Client: What is the target, and where does the antibody sit on it?

Consultant: It is a polymerase nucleotidyl transferase domain-containing protein. The site spans helices, strands and loops, mixing hydrophobic and charged side chains. Every structure and outcome here is computed, and none comes from measurement.

Client: The target sequence is: MGLEENIDQRLKRIKPTLQEKYHVSKIGYFGSFAREEQTEESDIDILVEFSKPIGLEFVSLKEYLEQELNRSVDLVTVKALKPQLKESILREVIYQ

The starting Fv is: VH: QITLKESGPTLVKPTQTLTLTCTFSGFSLTTAPRGVSWIRQPPGKALEWLASIWYRDNKYYNPSLKSRLTVTKDTSKNQVVLTMTNMDPVDTATYYCARDGLTSLDYWGQGTLVTVSS VL: DIQMTQSPSSLSTSVGDRVTITCRASQDIDNYRAWYQQKPGKAPKLLIYDAGTLQSGVASRFSGSGSGTDFTFTISSLQPEDVATYFCQQVTSTSETFGQGTKLEIK

The predicted pose of the binder on its target:
């Protein structure tokens, strides 16, 4: 059991809200949490895709996720990832 | 808390080699997909990207300066080192290190002014 | 190499006014760009990245739009604390470049 042993359960629980309020079509985590190398101070790296553009609500979604996961979140879309990072991140991401 | 700080000489003579160290905390360059970039800014002028080094040790350099630049990291010390050879008075600038995140340069050091003069 | 041409180079306007700064890339960069604010004597601060996403903690009066080659940065209602130099940046490749900067002042 890792430092954030309930990430999968928490994301599954909030998924209806993510879909309905924030238009999230796909969500997963990557980085240190996906590799089980996180520390107590590690942020959660979240990869997200939307069914439609959400504009300024992106910041609201980040804050919502931080509240629900009780930890800082680095939220990014697949499209926004720097090109040189996409292959490695997509290989390791754990989707919900 | 993510922080970065530049250290090194503030005065360098022409032809000498400049070595700057970026010491950072709150993230690592080991397993998470992050990088550190070096950017300089001559007084009153635009920002100029110099080099980047990423968690897997891949390195990228400004093509116009590549022959003069070397970037390395020491992940055990949370440090990135920039070396720039054959310094000239036109290289006088404030030098910044910044975290190269998933999309952009999201955290910056305060910068250090390096003056190149005889 | 991708050139970023930013305009205007300087701008003087009044508190409450709408401010518009543009940036043009020499080739299509999709949404791989960012906008930075730099106050005198300080390091740049990231405001906006990708298609117009605000960095956490950035006021909602800041916005970014455009894609491909033409990008716009907007302050909807200028505040006194917005006096700064603003830079655009492209991040599409292993080589990154900044625009020349726009110095914003209050008249």
């Amino acid at each position: 059991m890792g430092l954030e042993e309930n990430i999968d359960q928490r994301l599954k629980r909030i998924k209806p809200t993510l879909q309905e309020k924030y238009h999230v079509s796909k969500i997963g985590y990557f980085g240190s949490f996906a590799r089980e190398e996180q520390t107590e101070e590690s942020d959660i790296d979240i990869l997200v895709e939307f069914s439609k553009p959400i504009g300024l609500e992106f910041v609201s979604l980040k804050e919502y996720l931080e509240q629900e996961l009780n930890r800082s979140v680095d939220l990014v879309t697949v499209k926004a990832l720097k090109p040189q990072l996409k292959e490695s991140i997509l290989r390791e991401v754990i989707y919900q | 808390q993510i922080t970065l700080k530049e250290s090194g000489p503030t005065l360098v003579k022409p032809t000498q080699t400049l070595t700057l160290t970026c010491t950072f905390s709150g993230f690592s360059l080991t397993t998470a997909p992050r990088g550190v970039s070096w950017i300089r800014q001559p007084p009153g002028k635009a920002l100029e990207w110099l080099a980047s080094i990423w968690y897997r040790d891949n390195k990228y350099y400004n093509p116009s300066l590549k022959s003069r630049l070397t970037v390395t990291k020491d992940t055990s010390k949370n440090q990135v080192v920039l070396t720039m050879t054959n310094m000239d008075p036109v290289d006088t600038a404030t030098y910044y290190c910044a975290r190269d995140g998933l999309t952009s340069l999201d955290y910056w050091g305060q910068g250090t002014l390096v003056t190149v003069s005889s | 190499d991708i050139q970023m041409t930013q305009s205007p180079s300087s701008l003087s306007t009044s508190v409450g006014d709408r401010v518009t700064i543009t940036c043009r890339a020499s080739q299509d960069i999709d949404n791989y760009r960012a906008w930075y604010q730099q106050k005198p004597g300080k390091a740049p601060k990231l405001l906006i990245y990708d298609a117009g996403t605000l960095q956490s903690g950035v006021a909602s009066r800041f916005s970014g739009s455009g894609s491909g080659t033409d990008f716009t940065f907007t302050i909807s209602s200028l505040q006194p604390e917005d006096v700064a130099t603003y830079f655009c940046q492209q991040v599409t490749s292993t080589s990154e470049t900044f625009g020349q900067g726009t110095k914003l002042e209050i008249k």

Numbering runs sequentially along each chain, and the best design so far is the template. How does VH R34->H / VL D50->L / VL L54->F fare?

Consultant: It ranks worse, with no reliable pose. In the template, VH R34 forms salt bridges with target D45 and D74, while VL D50 and L54 rest against target A80 and L56. Losing arginine's charge may matter, but the replacements are not separated.

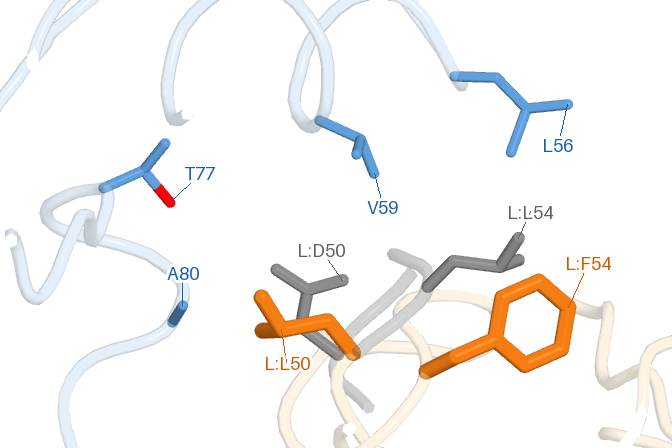
VL D50->L / VL L54->F near target L56, V59, T77 and A80, with old side chains gray, new ones orange and target residues blue. The close-ups each come from a single predicted structure, whose polar contacts are dashed; the text goes by what most predictions agree on, which may be fewer bonds.

Client: What about VH T31->N, in CDR-H1?

Consultant: This variant ranks better and becomes the template. Threonine touches and hydrogen-bonds to target E37. Asparagine still touches E37, also meets target S32, and makes a backbone hydrogen bond with target R35, which may seat the loop better.

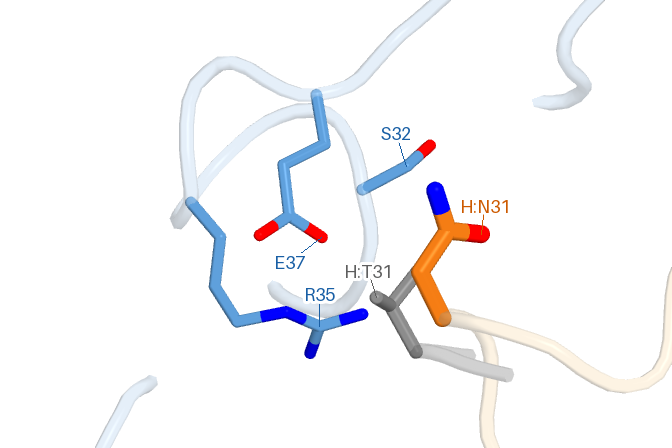
VH T31->N beside target S32, R35 and E37.

Client: And VL Y32->L, in CDR-L1?

Consultant: The ranking hardly moves. Tyrosine lies against target P83 and hydrogen-bonds to target K86, whereas leucine makes no lasting contact. Elsewhere, the salt bridge from VH R99 to target D74 is among the losses, but gains such as VH W54 against target Q84 may compensate. The tyrosine stays.

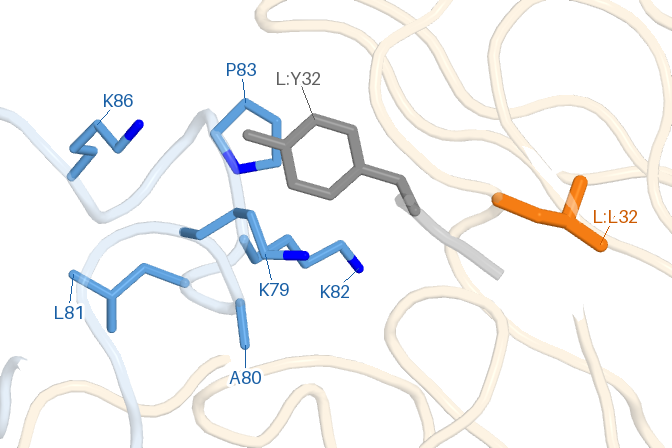
VL Y32->L with target K79 through P83, and K86.

Client: What does VH L102->D do in CDR-H3?

Consultant: It ranks far worse. Leucine nestles among target F30, V76 and L81, and its backbone hydrogen-bonds to that of target K82. The variant cannot be placed reliably, probably because burying a carboxylate in this hydrophobic patch is costly.

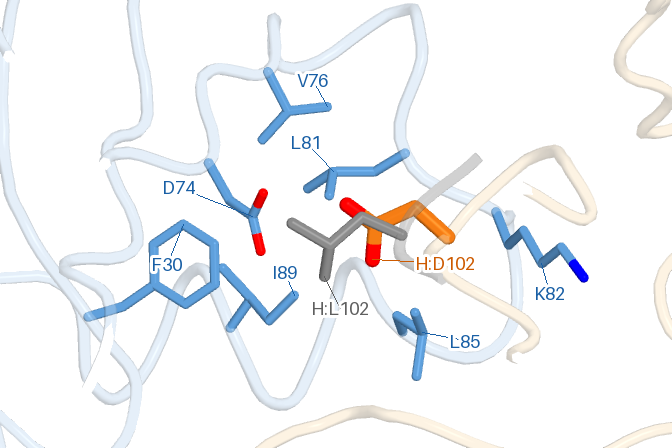
VH L102->D overlaid on the template pose, among target F30, V76, L81 and K82.

Client: How about VL E96->I, in CDR-L3?

Consultant: Far worse, and the pose becomes uncertain. Glutamate forms a salt bridge with target K82. Isoleucine cannot, which suggests that the lysine needs this acidic partner.

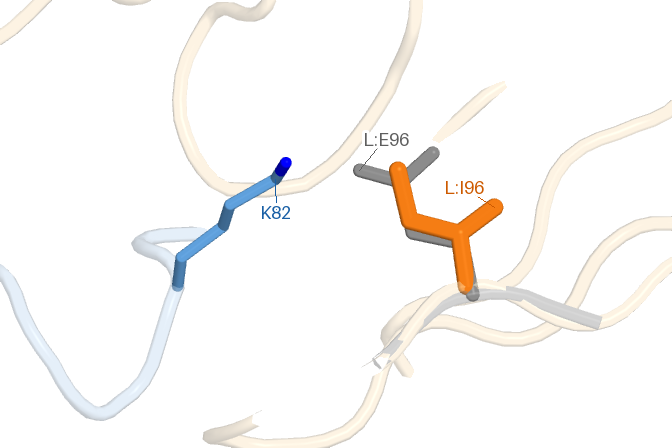
VL E96->I overlaid on the template pose, beside target K82.

Client: And VH Y60->D, in CDR-H2?

Consultant: It ranks about level and is not kept. Tyrosine has no persistent contact, and aspartate only grazes target Q84. Some contacts shift elsewhere, but the position looks peripheral.

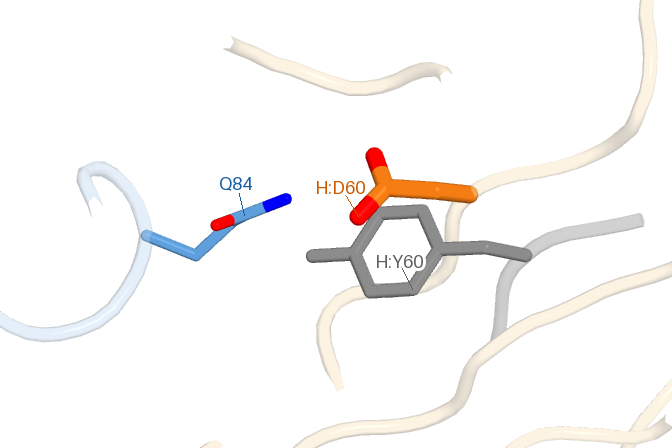
VH Y60->D near target Q84.

Client: What happens with VH G101->I, in CDR-H3?

Consultant: The variant ranks far worse and has no dependable pose. Glycine only brushes target K82 and L85, so its contacts explain little. The loop may need its small size or backbone freedom.

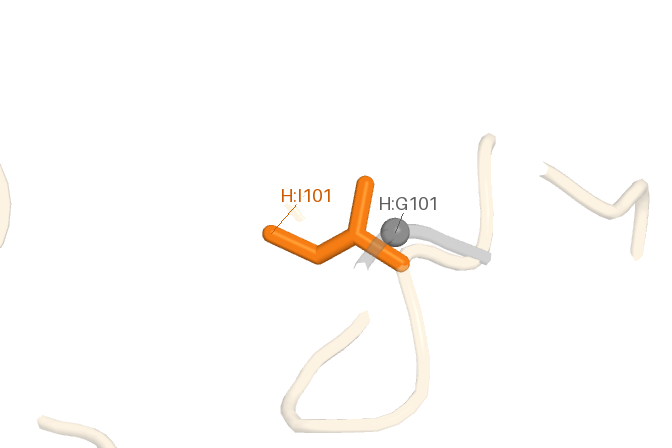
VH G101->I overlaid on the template pose, with no target residue close enough to draw.

Client: What of VH Y55->V / VH Y60->F / VL T53->N?

Consultant: Together they rank far worse, leaving the binding geometry unresolved. In the template, VH Y55 lightly touches target S88, VH Y60 has no steady partner, and VL T53 leans on target F58. Since aspartate is tolerated at VH 60, I suspect the other replacements, though neither is isolated.

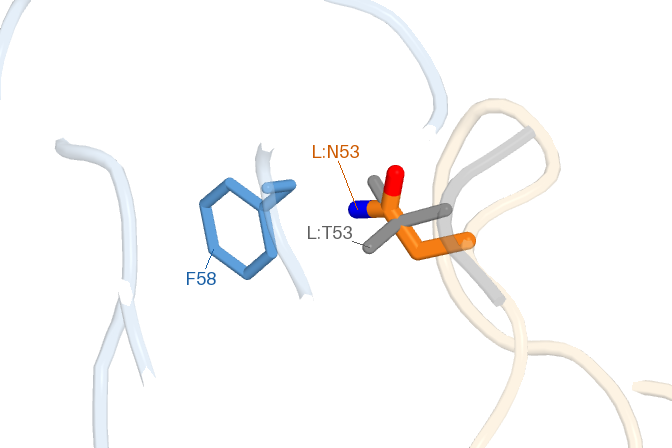
VL T53->N beside target F58.

Client: And VH D100->W / VL S56->E / VL S93->Q?

Consultant: That combination ranks far worse, with no trustworthy pose. VH D100 forms a salt bridge with target K82, VL S56 skims target V59 and K62, and VL S93 sits against target Q84. Trading the acid for a bulky ring is a plausible cause, but any of them could contribute.

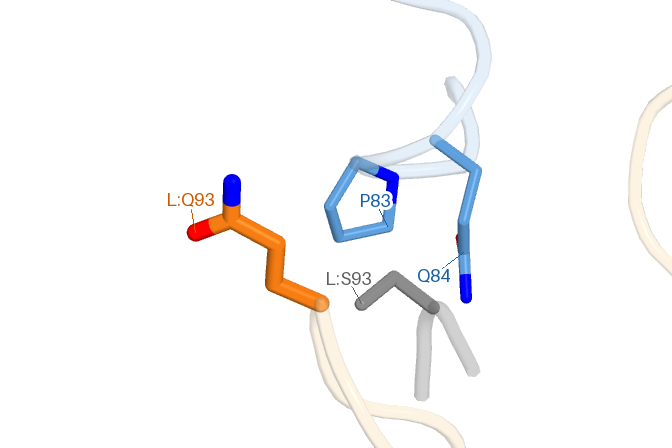
VL S93->Q near target P83 and Q84.

Client: How does VH R99->P / VH G101->A / VH S104->Q do?

Consultant: It ranks far worse. In the template's CDR-H3, R99 pairs with target D74, while G101 and S104 just reach target K82. No convincing pose emerges. The lost charge, a stiffer backbone or added bulk could each be responsible.

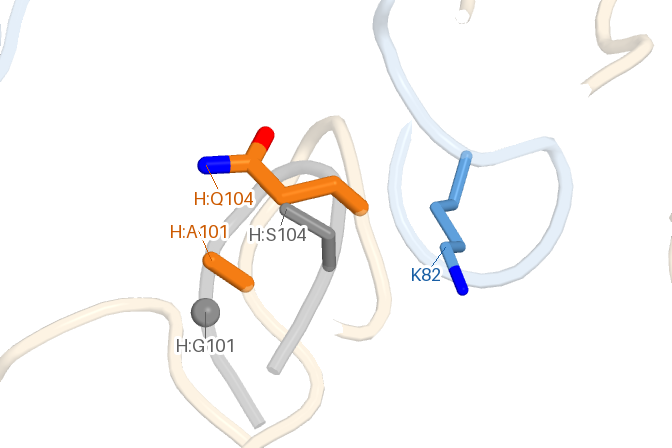
VH S104->Q / VH G101->A near target K82.

Client: What about VH L102->P?

Consultant: Proline ranks far worse, without a settled pose. It cannot match leucine's reach toward target F30, V76 and L81, and it constrains the backbone that pairs with target K82. Being nonpolar is apparently not enough here.

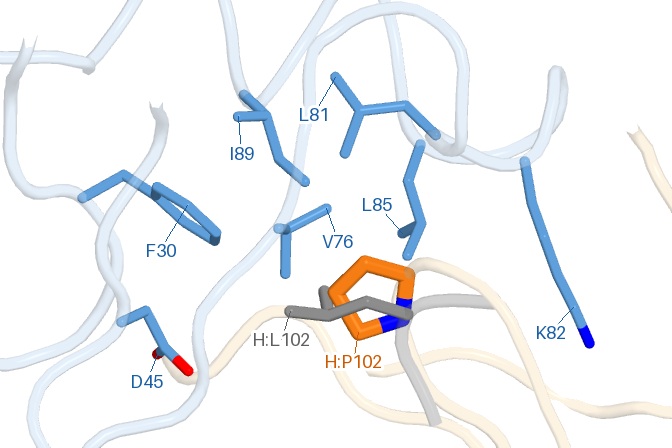
VH L102->P among target F30, V76, L81 and K82.

Client: And VH P33->Y, in CDR-H1?

Consultant: This ranks far better and is the new template. Proline contacts target F30 and I89. Tyrosine keeps those, extends to target G31, L85, S88 and E92, and hydrogen-bonds to E92. Covering more of this largely hydrophobic surface seems to outweigh VH N31 losing touch with target E37.

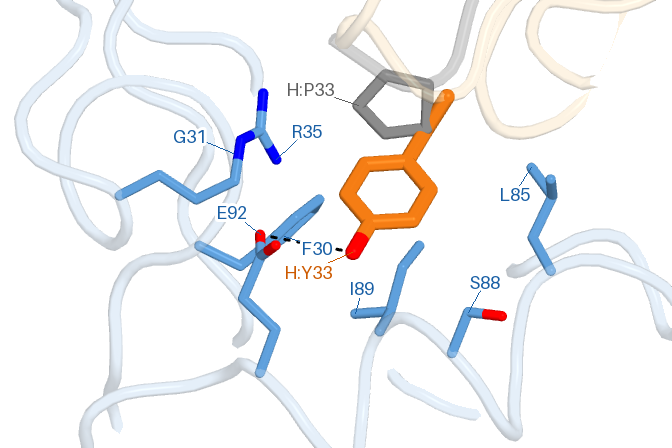
VH P33->Y against target F30, L85, S88, I89 and E92.

Client: What does the framework replacement VL Y49->H do?

Consultant: It ranks about the same, so the template stands. Tyrosine only grazes target F58 and L75, and histidine holds no contact, so there is apparently little to lose.

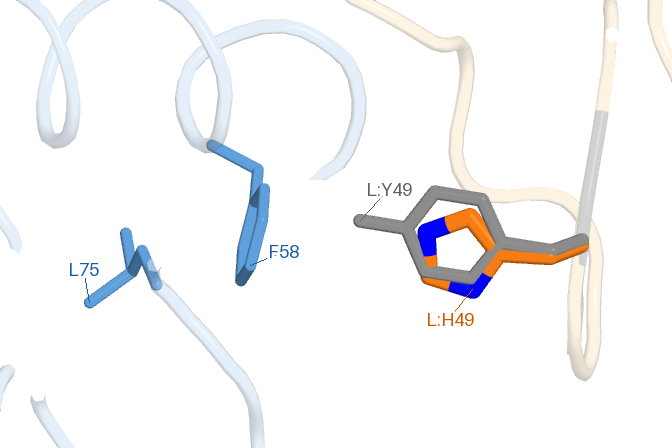
VL Y49->H near target F58 and L75.

Client: And VL N31->D, in CDR-L1?

Consultant: The rank is essentially unchanged, and asparagine stays. A glancing contact with target K79 becomes a salt bridge, but the cost of taking charges out of water may cancel the gain.

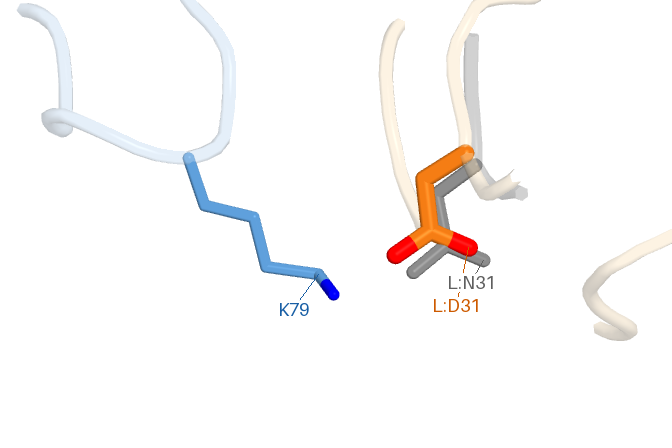
VL N31->D beside target K79.

Client: How about VH A32->S / VL N31->T / VL R33->V?

Consultant: The variant ranks better, and all three replacements enter the template. VL T31 hydrogen-bonds to target K79, which asparagine only brushes. VH S32 loses alanine's faint touch on target R35, and VL 33 has no steady contact either way. Elsewhere, VH Y33 leaves target G31, VL L54 leaves target L56, and VH R56 nears the like-charged target R91. These mixed changes do not clearly explain the gain, and no single replacement can take credit.

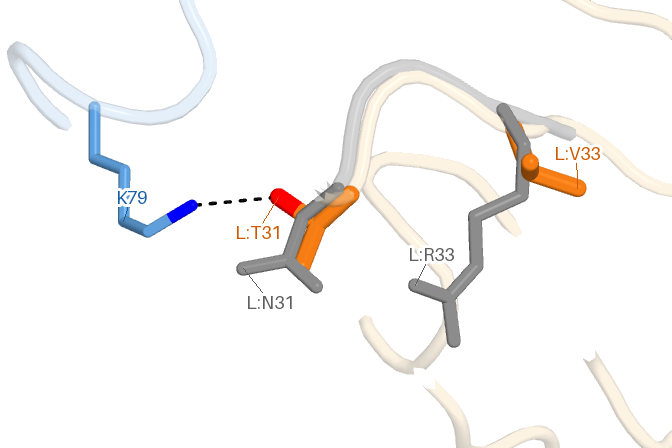
VL N31->T / VL R33->V with target K79.

Client: What happens with VH G101->Y?

Consultant: It ranks far worse. Glycine's light contacts with target K82 and L85 give way to an uncertain pose. As with isoleucine, and the combination containing alanine, a side chain here may crowd or distort CDR-H3.

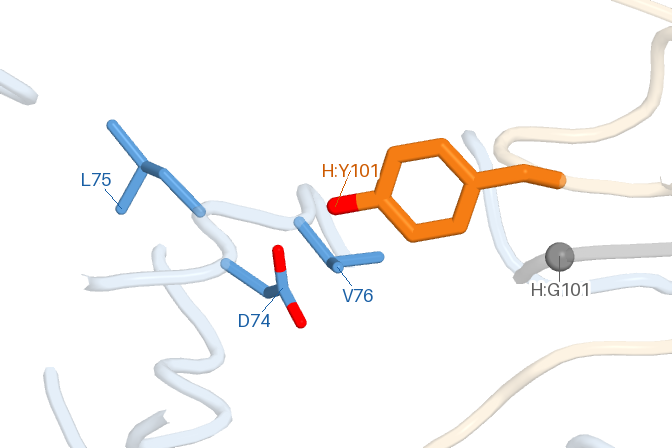
VH G101->Y near target D74, L75 and V76.

Client: And VH Y33->F?

Consultant: The two rank about equally, and tyrosine stays. Phenylalanine loses the hydrogen bonds to target E92 and the S88 backbone, yet covers the same surface plus target G31. The ring therefore seems to matter more than the hydroxyl.

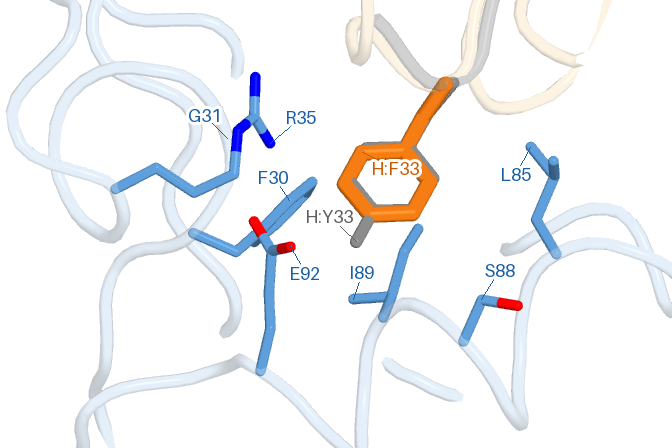
VH Y33->F against target F30, G31, L85, S88, I89 and E92.

Client: Which design is best overall?

Consultant: The one carrying VH T31->N / VH A32->S / VH P33->Y / VL N31->T / VL R33->V. It ranks far better than the start, with a confidently predicted interface.

Its sequence is: VH: QITLKESGPTLVKPTQTLTLTCTFSGFSLTNSYRGVSWIRQPPGKALEWLASIWYRDNKYYNPSLKSRLTVTKDTSKNQVVLTMTNMDPVDTATYYCARDGLTSLDYWGQGTLVTVSS VL: DIQMTQSPSSLSTSVGDRVTITCRASQDIDTYVAWYQQKPGKAPKLLIYDAGTLQSGVASRFSGSGSGTDFTFTISSLQPEDVATYFCQQVTSTSETFGQGTKLEIK

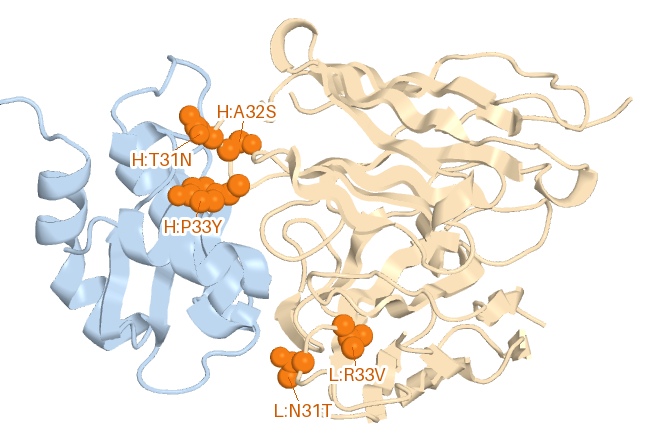
The whole final complex, with the target pale blue, the binder pale orange and side chains that differ from the start as orange spheres.

Client: So what does this target want from a binder?

Consultant: The predictions favor a hydrophobic center: an aromatic ring at VH 33 over target F30, L85 and I89, and leucine at VH 102 against target F30, V76 and L81. Around it, they favor complementary charges, with VL E96 and VH D100 on target K82, VH R34 on target D45 and D74, and VH R99 also on D74. Of those charges, only VL E96 is tested alone. Asparagine is preferred to threonine at VH 31, and glycine suits VH 101.

VH 60, VL 32 and VL 49 tolerate the single replacements tried, and an extra salt bridge to target K79 brings no clear predicted benefit. The predictions argue against aspartate or proline at VH 102, bulk at VH 101, and removing the acidic partners of target K82.